A nanobody against a Mesorhizobium DUF768 protein

A phenylalanine, set in a glycine-rich loop and flanked by helices, was the most distinctive residue of this site on a DUF768 domain-containing protein from an unclassified Mesorhizobium. The binder was a nanobody of 118 residues.

Target sequence, possibly one domain of the protein: MTLREKVFENLQHAKENGDFEPGGFLHGETVEQLADDMVAYAADVEDEDPKDLIPHIQAWLDQEGIQIK

Starting nanobody: QVQLVESGGGLVQAGGSLRLSCAASGSTFPFNVMGWYRQAPGKQRDFLAVINLGGSTNYADSVKGRFTISRDNAKNTAYLQMNSLKVEDTAVYYCAALGFGDTYQQYWGQGTQVTVSS

Structure prediction before any mutation:
């Protein structure tokens, strides 16, 4: 499983658990902050720059209808 | 095996201050997000504040300006500084954490009682 596949698996679980809803763990984060959260894991597995993830995370948020800052 | 343990709760007069701590046992950092919630008897659990690894915070409107969340990654601990306490702040306060990694996991403490007297 690639780093990006793992990142989006975690994001899907976050959605399923309501983390993006008002009062959730990730409500009010920016896409940049969300990417930074993923970098802690990414730095342990691969040399991935969080900036490379931002457009993919934003596209996923748009596709799922998720509004964050 | 991971446990979040809250401390610092108790009885305080209205207008007073209290600092809650949440220590993680059985874990090596990092939790991606740590947070505080509260629940008064007969009410649903309310969101209060979260802080991510980078130190970015988000607060419920009802506590902005009065409550401050912080974390100390070296001690594996989160804090909630509560100022200008009101009787309506009386509740059980829960620490929470979110971990991203090989598996997605939420963690919740058992709670600590805060009682604000007039």
């Amino acid at each position: 499983m690639t780093l990006r596949e793992k990142v989006f698996e975690n994001l899907q679980h976050a959605k399923e658990n309501g983390d993006f809803e008002p009062g959730g763990f990730l409500h009010g984060e920016t896409v940049e902050q969300l990417a930074d959260d993923m970098v802690a894991y990414a730095a342990d597995v691969e040399d991935e720059d969080p900036k490379d993830l931002i457009p993919h995370i934003q596209a996923w948020l748009d596709q799922e209808g998720i509004q964050i800052k | 095996q991971v446990q979040l343990v809250e401390s610092g709760g108790g009885l305080v007069q209205a207008g007073g201050s209290l600092r809650l701590s949440c220590a993680a046992s059985g874990s090596t950092f990092p939790f991606n997000v740590m947070g505080w919630y509260r629940q008064a008897p007969g009410k649903q659990r309310d969101f209060l504040a979260v802080i991510n690894l980078g130190g970015s915070t988000n607060y419920a409107d009802s506590v902005k300006g009065r409550f401050t969340i912080s974390r100390d990654n070296a001690k594996n601990t989160a804090y909630l500084q509560m100022n200008s306490l009101k009787v309506e702040d009386t509740a059980v306060y829960y620490c929470a954490a979110l971990g991203f990694g090989d598996t997605y996991q939420q963690y919740w403490g058992q709670g600590t009682q805060v009682t604000v007297s007039s």

All structures and changes in binding described here were computed from modelled interfaces, not measured. Residues are numbered sequentially along each chain, not by an antibody scheme.

At the start, that phenylalanine, the target's Phe25, lay among the nanobody's Val33, Tyr37, Val50, Ala96, Leu98, Gln106 and Trp108. The nanobody's CDR3 also reached the helix bearing the target's Asn10 to Asn17, while CDR1 and CDR2 met the helix bearing Gln33 and Asp37. Each step made replacements in the nanobody and was compared with the baseline, the best design up to that point.

Step 1. A96W, at the base of CDR3, made predicted binding far weaker. The small alanine had rested against the target's Phe25, and with tryptophan there the complex could not be modelled reliably. The indole probably claimed space that the target's ring needed. The starting design remained the baseline.

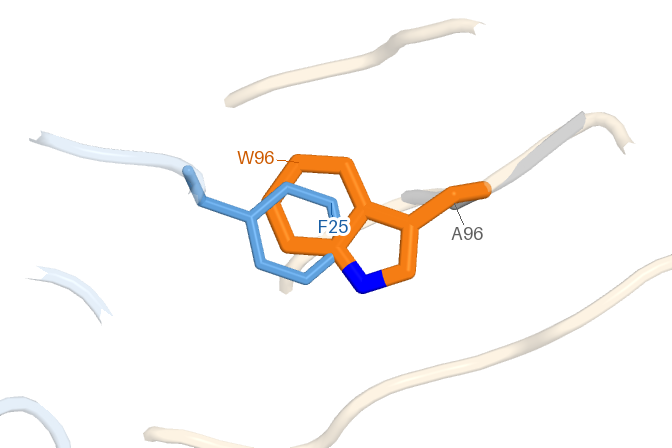
A96W beside the target's Phe25, with the variant laid onto the earlier pose and, as in all close-ups, the old side chain gray, the new one orange and target residues blue. Throughout, dashed lines are the polar contacts of just the one model drawn; a bond that most other predictions lack is treated as absent in the text.

Step 2. V33I in CDR1 and D102Y in CDR3 together strengthened predicted binding. The longer isoleucine kept valine's contact with the target's Phe25 and reached Leu26. Asp102 had only grazed the target's Lys6 and Tyr41, whereas Tyr102 hydrogen-bonded to Lys6 through its own backbone. Elsewhere, the nanobody's Phe29 met Tyr41 and its Asn58 met Gly28, while its Gly101 lost a backbone bond to Asn10. Added nonpolar contact may have helped, but neither replacement could be credited separately. Both entered the baseline.

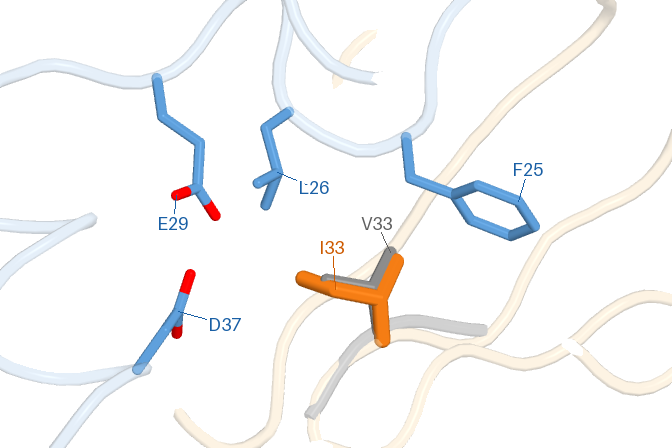
V33I with the target's Phe25, Leu26, Glu29 and Asp37.

Step 3. With I33Y in CDR1 and Y104F in CDR3, predicted binding was much weaker. Ile33 had lain against the target's Phe25 and Leu26. Tyr104 had covered the target's His13, Ala14, Asn17 and Asp19, hydrogen-bonding to the last. No dependable pose emerged, so crowding at position 33 and loss of the hydroxyl at 104 both remained possible causes. The pair was discarded.

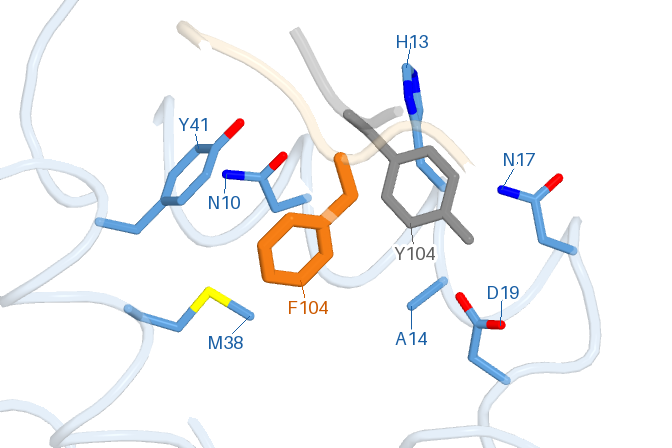
Y104F with the target's Asn10, His13, Ala14, Asn17 and Asp19.

Step 4. The CDR3 replacements L98K and G101D weakened predicted binding sharply. Leu98 had packed against the target's Phe25 and Leu26, and Gly101 had lain at the fringe of Lys6, Asn10 and Tyr41. The variant's placement was uncertain. A charge against the nonpolar pair would plausibly be costly, though the aspartate may also have contributed. The baseline stood.

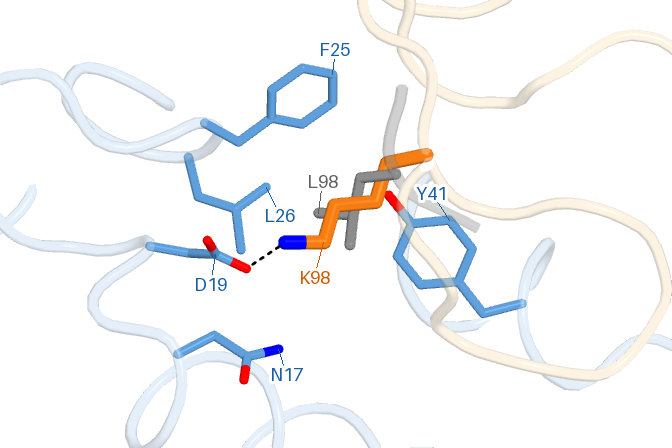
L98K with the target's Asp19, Phe25 and Leu26.

Step 5. N52Y, in CDR2, gave weaker predicted binding. The asparagine had touched and hydrogen-bonded to the target's Asp37. The tyrosine instead bonded to the backbone of the target's Phe25 and leaned on Glu29. In this setting, the new loop contacts apparently did not repay the loss of the helix contact, and the replacement was not kept.

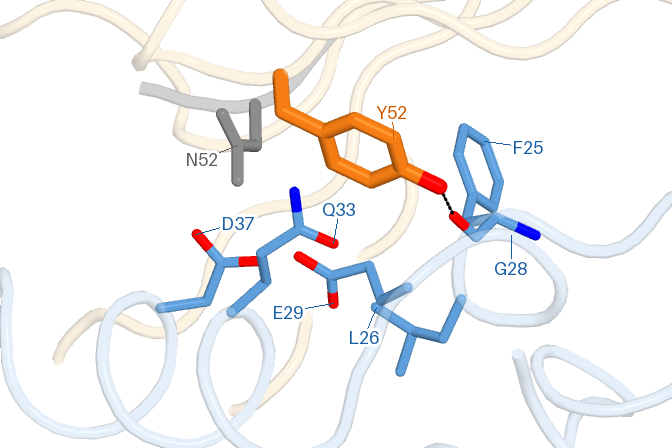
N52Y with the target's Phe25, Glu29 and Asp37.

Step 6. Predicted binding grew stronger with N32M in CDR1. Asn32 had hydrogen-bonded to the backbone of the target's Asp37, yet methionine made no lasting contact at all. Its neighbours changed partners: the nanobody's Phe31 settled on the target's Ala40 and Tyr41 as Phe29 left Tyr41, and Ile33 traded Phe25 and Leu26 for Asp37. The benefit therefore seemed indirect, perhaps a better seating of CDR1. Met32 joined the baseline.

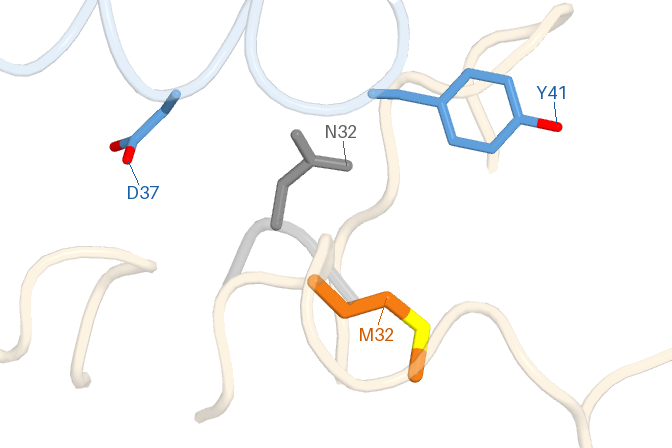
N32M with the target's Asp37 and Tyr41.

Step 7. A97V and F100L, both in CDR3, left predicted binding far weaker. Position 97 hardly reached the target's Phe25 with either side chain. Phe100 had spanned the target's Asn10, Leu26 and Met38, but leucine merely brushed Tyr41. CDR1 also shifted, with Met32 meeting the target's Asp37 and Tyr41 and Phe31 losing its hold. The missing ring was the likelier cause, although it was not tested alone. Neither replacement was retained.

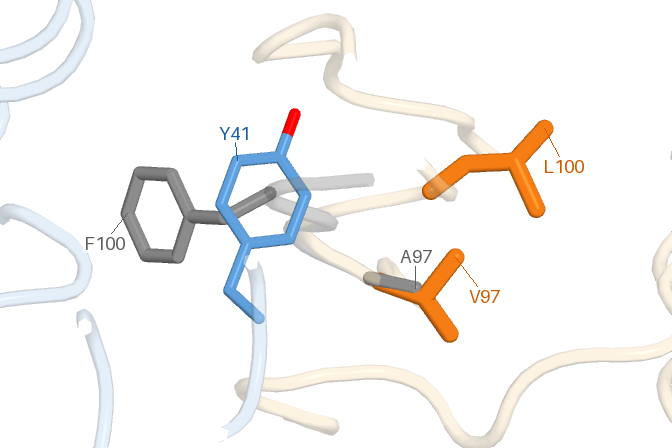
F100L and A97V with the target's Tyr41, the old binder laid onto the new pose.

Step 8. N52Y in CDR2, now paired with G101Y in CDR3, produced stronger predicted binding. In this baseline, Asn52 had bonded to the target's Glu29 rather than Asp37. Tyr52 hydrogen-bonded to the backbone of the target's Phe25 and Gly28 and lay across Gly28 and Glu29. Tyr101 packed against the target's Tyr41, which glycine had scarcely reached. The nanobody's Ile33 and Val50 lost their packing with Asp37 and Phe25, respectively. The contrast with step 5 could have reflected Tyr101, the intervening Met32, or both. The two tyrosines were carried forward.

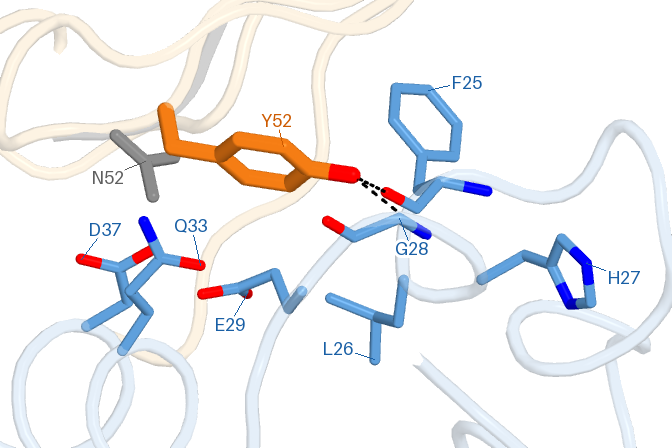
N52Y with the target's Phe25, Gly28, Glu29 and Asp37.

Step 9. After S56R in CDR2 and A97F in CDR3, predicted binding was markedly weaker. Arginine exchanged serine's hydrogen bond to the target's Gln33 for packing on that residue and salt bridges with Glu29 and Asp37. Phe97, like alanine, stayed marginal to Phe25. However, the nanobody's Tyr52 lost its packing on Gly28, and CDR1 shifted as in step 7. Both steps had enlarged position 97, which hinted at an indirect disturbance without proving one. The baseline was unchanged.

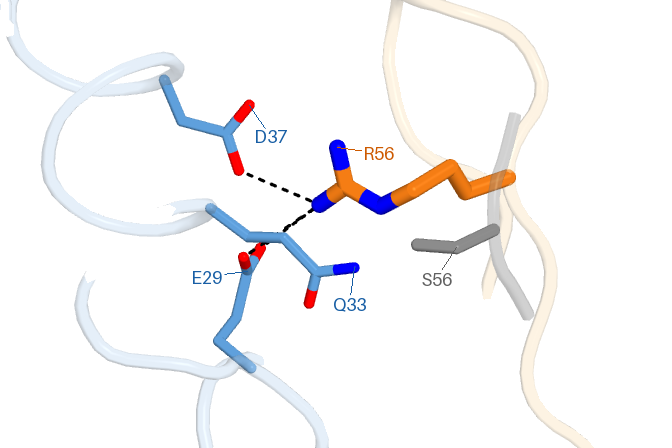
S56R with the target's Glu29, Gln33 and Asp37.

Step 10. I33K alone, in CDR1, made predicted binding much weaker. By then Ile33 only skimmed the target's Phe25, Leu26, Glu29 and Asp37, and lysine yielded no trustworthy pose. Despite the nearby acids, a long charged chain probably sat poorly beside the nonpolar residues. Isoleucine stayed.

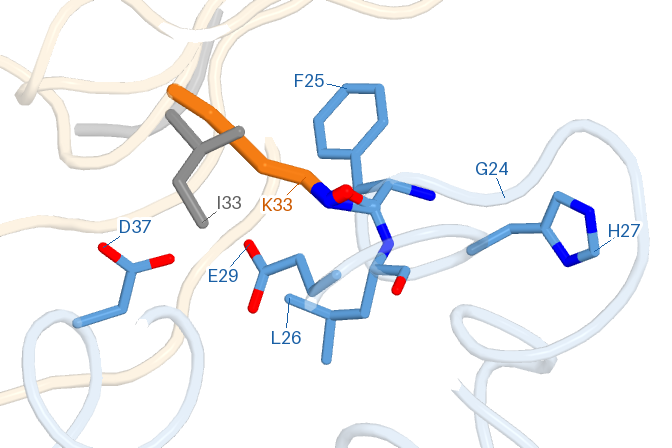
I33K with the target's Phe25, Leu26, Glu29 and Asp37.

Step 11. L53N in CDR2 with T103K in CDR3 weakened predicted binding. Leu53 had packed against the target's Asp37, whereas Asn53 bonded to it through the nanobody's backbone. Position 103 remained peripheral, near the target's Asn10. The nanobody's Ile33 regained contact with Asp37, and Tyr102 recovered its bond to Lys6, which had lapsed. Lost leucine packing or a positive charge near Lys6 might have outweighed these gains. The pair was dropped.

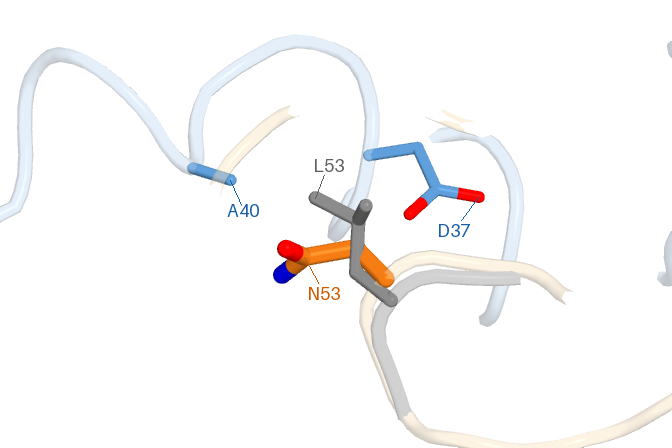
L53N with the target's Asp37 and Ala40.

Step 12. Predicted binding was far weaker with I33L in CDR1 and Y52K in CDR2. Leu33 packed on the target's Phe25 and Asp37 more closely than isoleucine had, and the nanobody's Val50 and Phe100 also gained contacts. Lys52 formed a salt bridge with the target's Glu29 but gave up tyrosine's bonds to the loop backbone and its cover of Gly28. An exposed ion pair may have been a poor substitute, though the leucine could not be cleared. Neither was adopted.

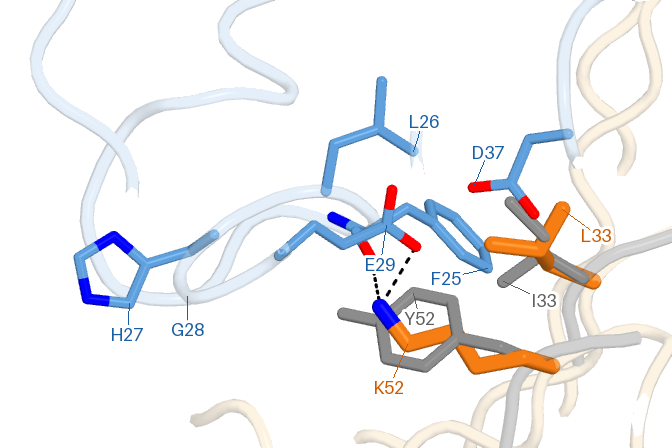
Y52K and I33L with the target's Phe25, Gly28, Glu29 and Asp37.

Step 13. F100H, in CDR3, greatly weakened predicted binding. Phenylalanine had fitted against the target's Asn10, Leu26 and Met38, while the histidine variant could not be placed with any certainty. Together with step 7, this suggested a need for a ring both large and nonpolar. Phe100 remained.

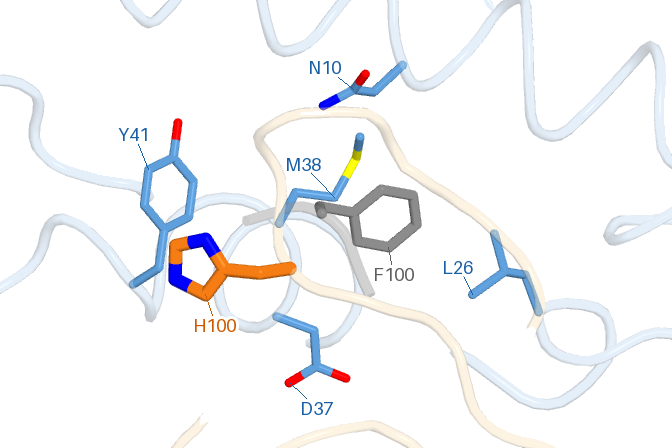
F100H with the target's Asn10, Leu26 and Met38, the variant laid onto the earlier pose.

Step 14. N58S in CDR2 and T103Y in CDR3 left predicted binding essentially unchanged. The shorter serine loosened asparagine's contact with the target's Gly28, and tyrosine, like threonine, only grazed the target's Lys6 and Asn10. Both positions appeared tolerant, unless opposite effects had cancelled. The baseline was retained.

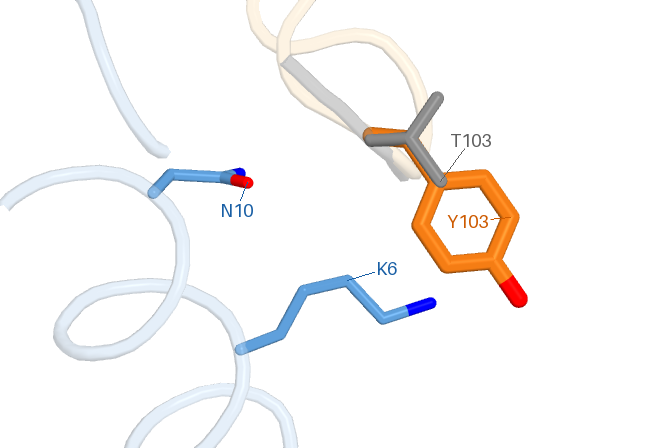
T103Y with the target's Lys6 and Asn10.

Step 15. G35V in CDR1 and Y102L in CDR3 resulted in much weaker predicted binding. Valine pressed on the target's Phe25, which glycine had hardly touched, and the nanobody's Trp108 also met that ring. Leu102 lost tyrosine's light contacts with the target's Lys6, Asn10 and Tyr41. Crowding of Phe25, recalling step 1, was plausible, but the contacts did not settle the cause. Both replacements were set aside.

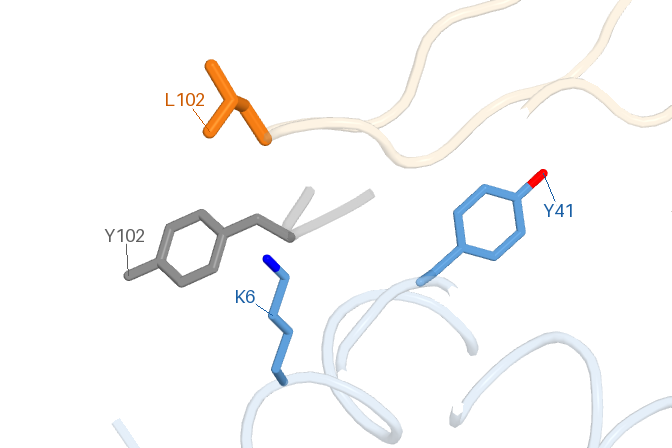
Y102L with the target's Lys6 and Tyr41.

Step 16. With L98F in CDR3, predicted binding was weaker. The ring kept leucine's contact with the target's Phe25 but lost Leu26. The nanobody's Gln106 also lost its hydrogen bond to Asp19 and its packing on Phe25, while Ile33 gained Asp37. Shape seemed to matter as well as hydrophobicity, since the rigid ring apparently unsettled a neighbour. Leucine was kept.

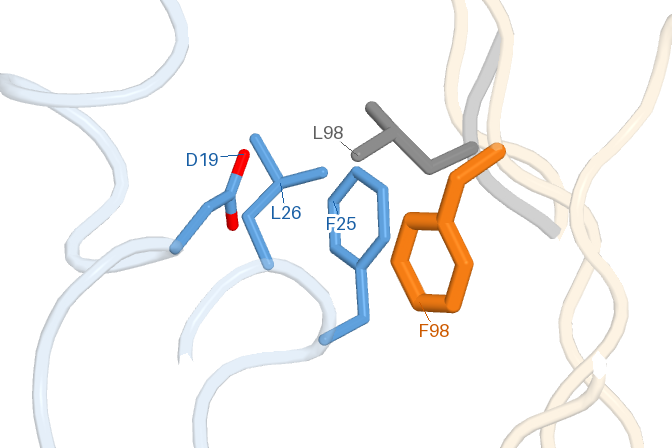
L98F with the target's Asp19, Phe25 and Leu26.

Step 17. Y104H, in CDR3, made predicted binding far weaker. Histidine preserved the packing on the target's His13, Ala14, Asn17 and Asp19, and the hydrogen bond to Asp19. Tyr104's backbone bond to the target's Asn10 disappeared, as did the contact of the nanobody's Phe31 with Ala40, while Leu98 and Phe100 gained contacts. These modest changes did not fully explain so large a decline; the smaller, more polar ring may have covered the helix less well. Tyr104 stayed.

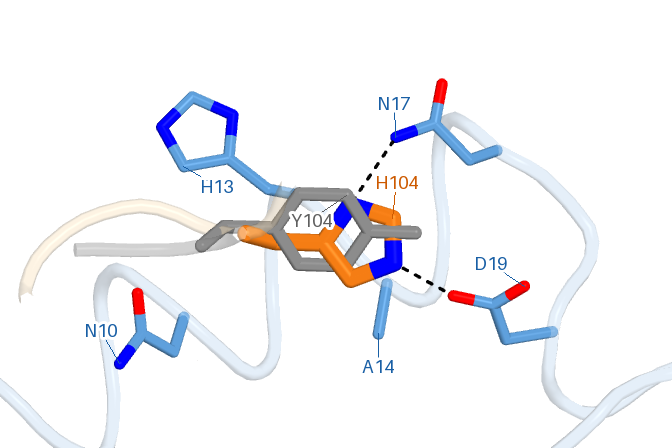
Y104H with the target's Asn10, His13, Ala14, Asn17 and Asp19.

The best design was the baseline set in step 8, carrying N32M, V33I, N52Y, G101Y and D102Y. Its predicted binding was far stronger than that of the start, and its interface was modelled with confidence.

Final nanobody: QVQLVESGGGLVQAGGSLRLSCAASGSTFPFMIMGWYRQAPGKQRDFLAVIYLGGSTNYADSVKGRFTISRDNAKNTAYLQMNSLKVEDTAVYYCAALGFYYTYQQYWGQGTQVTVSS

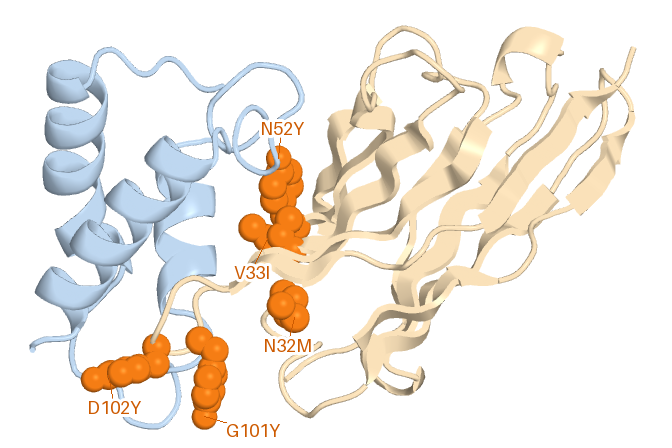
The whole final complex, with the target pale blue, the nanobody pale orange and side chains that differ from the start as orange spheres.

The predictions favored a binder that left room for the target's Phe25 and lined that space with nonpolar groups: a small Ala96, an aliphatic Leu98 that also reached Leu26, and an uncharged residue such as isoleucine at 33. They favored phenylalanine at 100, against the target's Asn10, Leu26 and Met38, and tyrosine at 104, along His13 to Asp19. The nanobody's Gln106 supplied a further bond to Asp19, and its framework residues Tyr37 and Phe47 held Gly23.

Toward the rim, the favored design set Phe31 and Tyr101 against the target's Tyr41, Leu53 against Asp37 and Ser56 within bonding reach of Gln33. Its Tyr52 bonded to the target's loop backbone, but was favored only alongside Met32 and Tyr101. Met32 appeared to act indirectly, and positions 58 and 103 seemed to allow some freedom.

The predictions argued against bulky replacements at 96 and 98, lysine at 33, and histidine at 100 or 104. Paired replacements also cast doubt on enlarging positions 35 and 97. Designs that gained salt bridges to the target's Glu29 or Asp37 had far weaker predicted binding, so close-fitting nonpolar and aromatic surfaces, supported by neutral hydrogen bonds, appeared to suit this site better than added charge.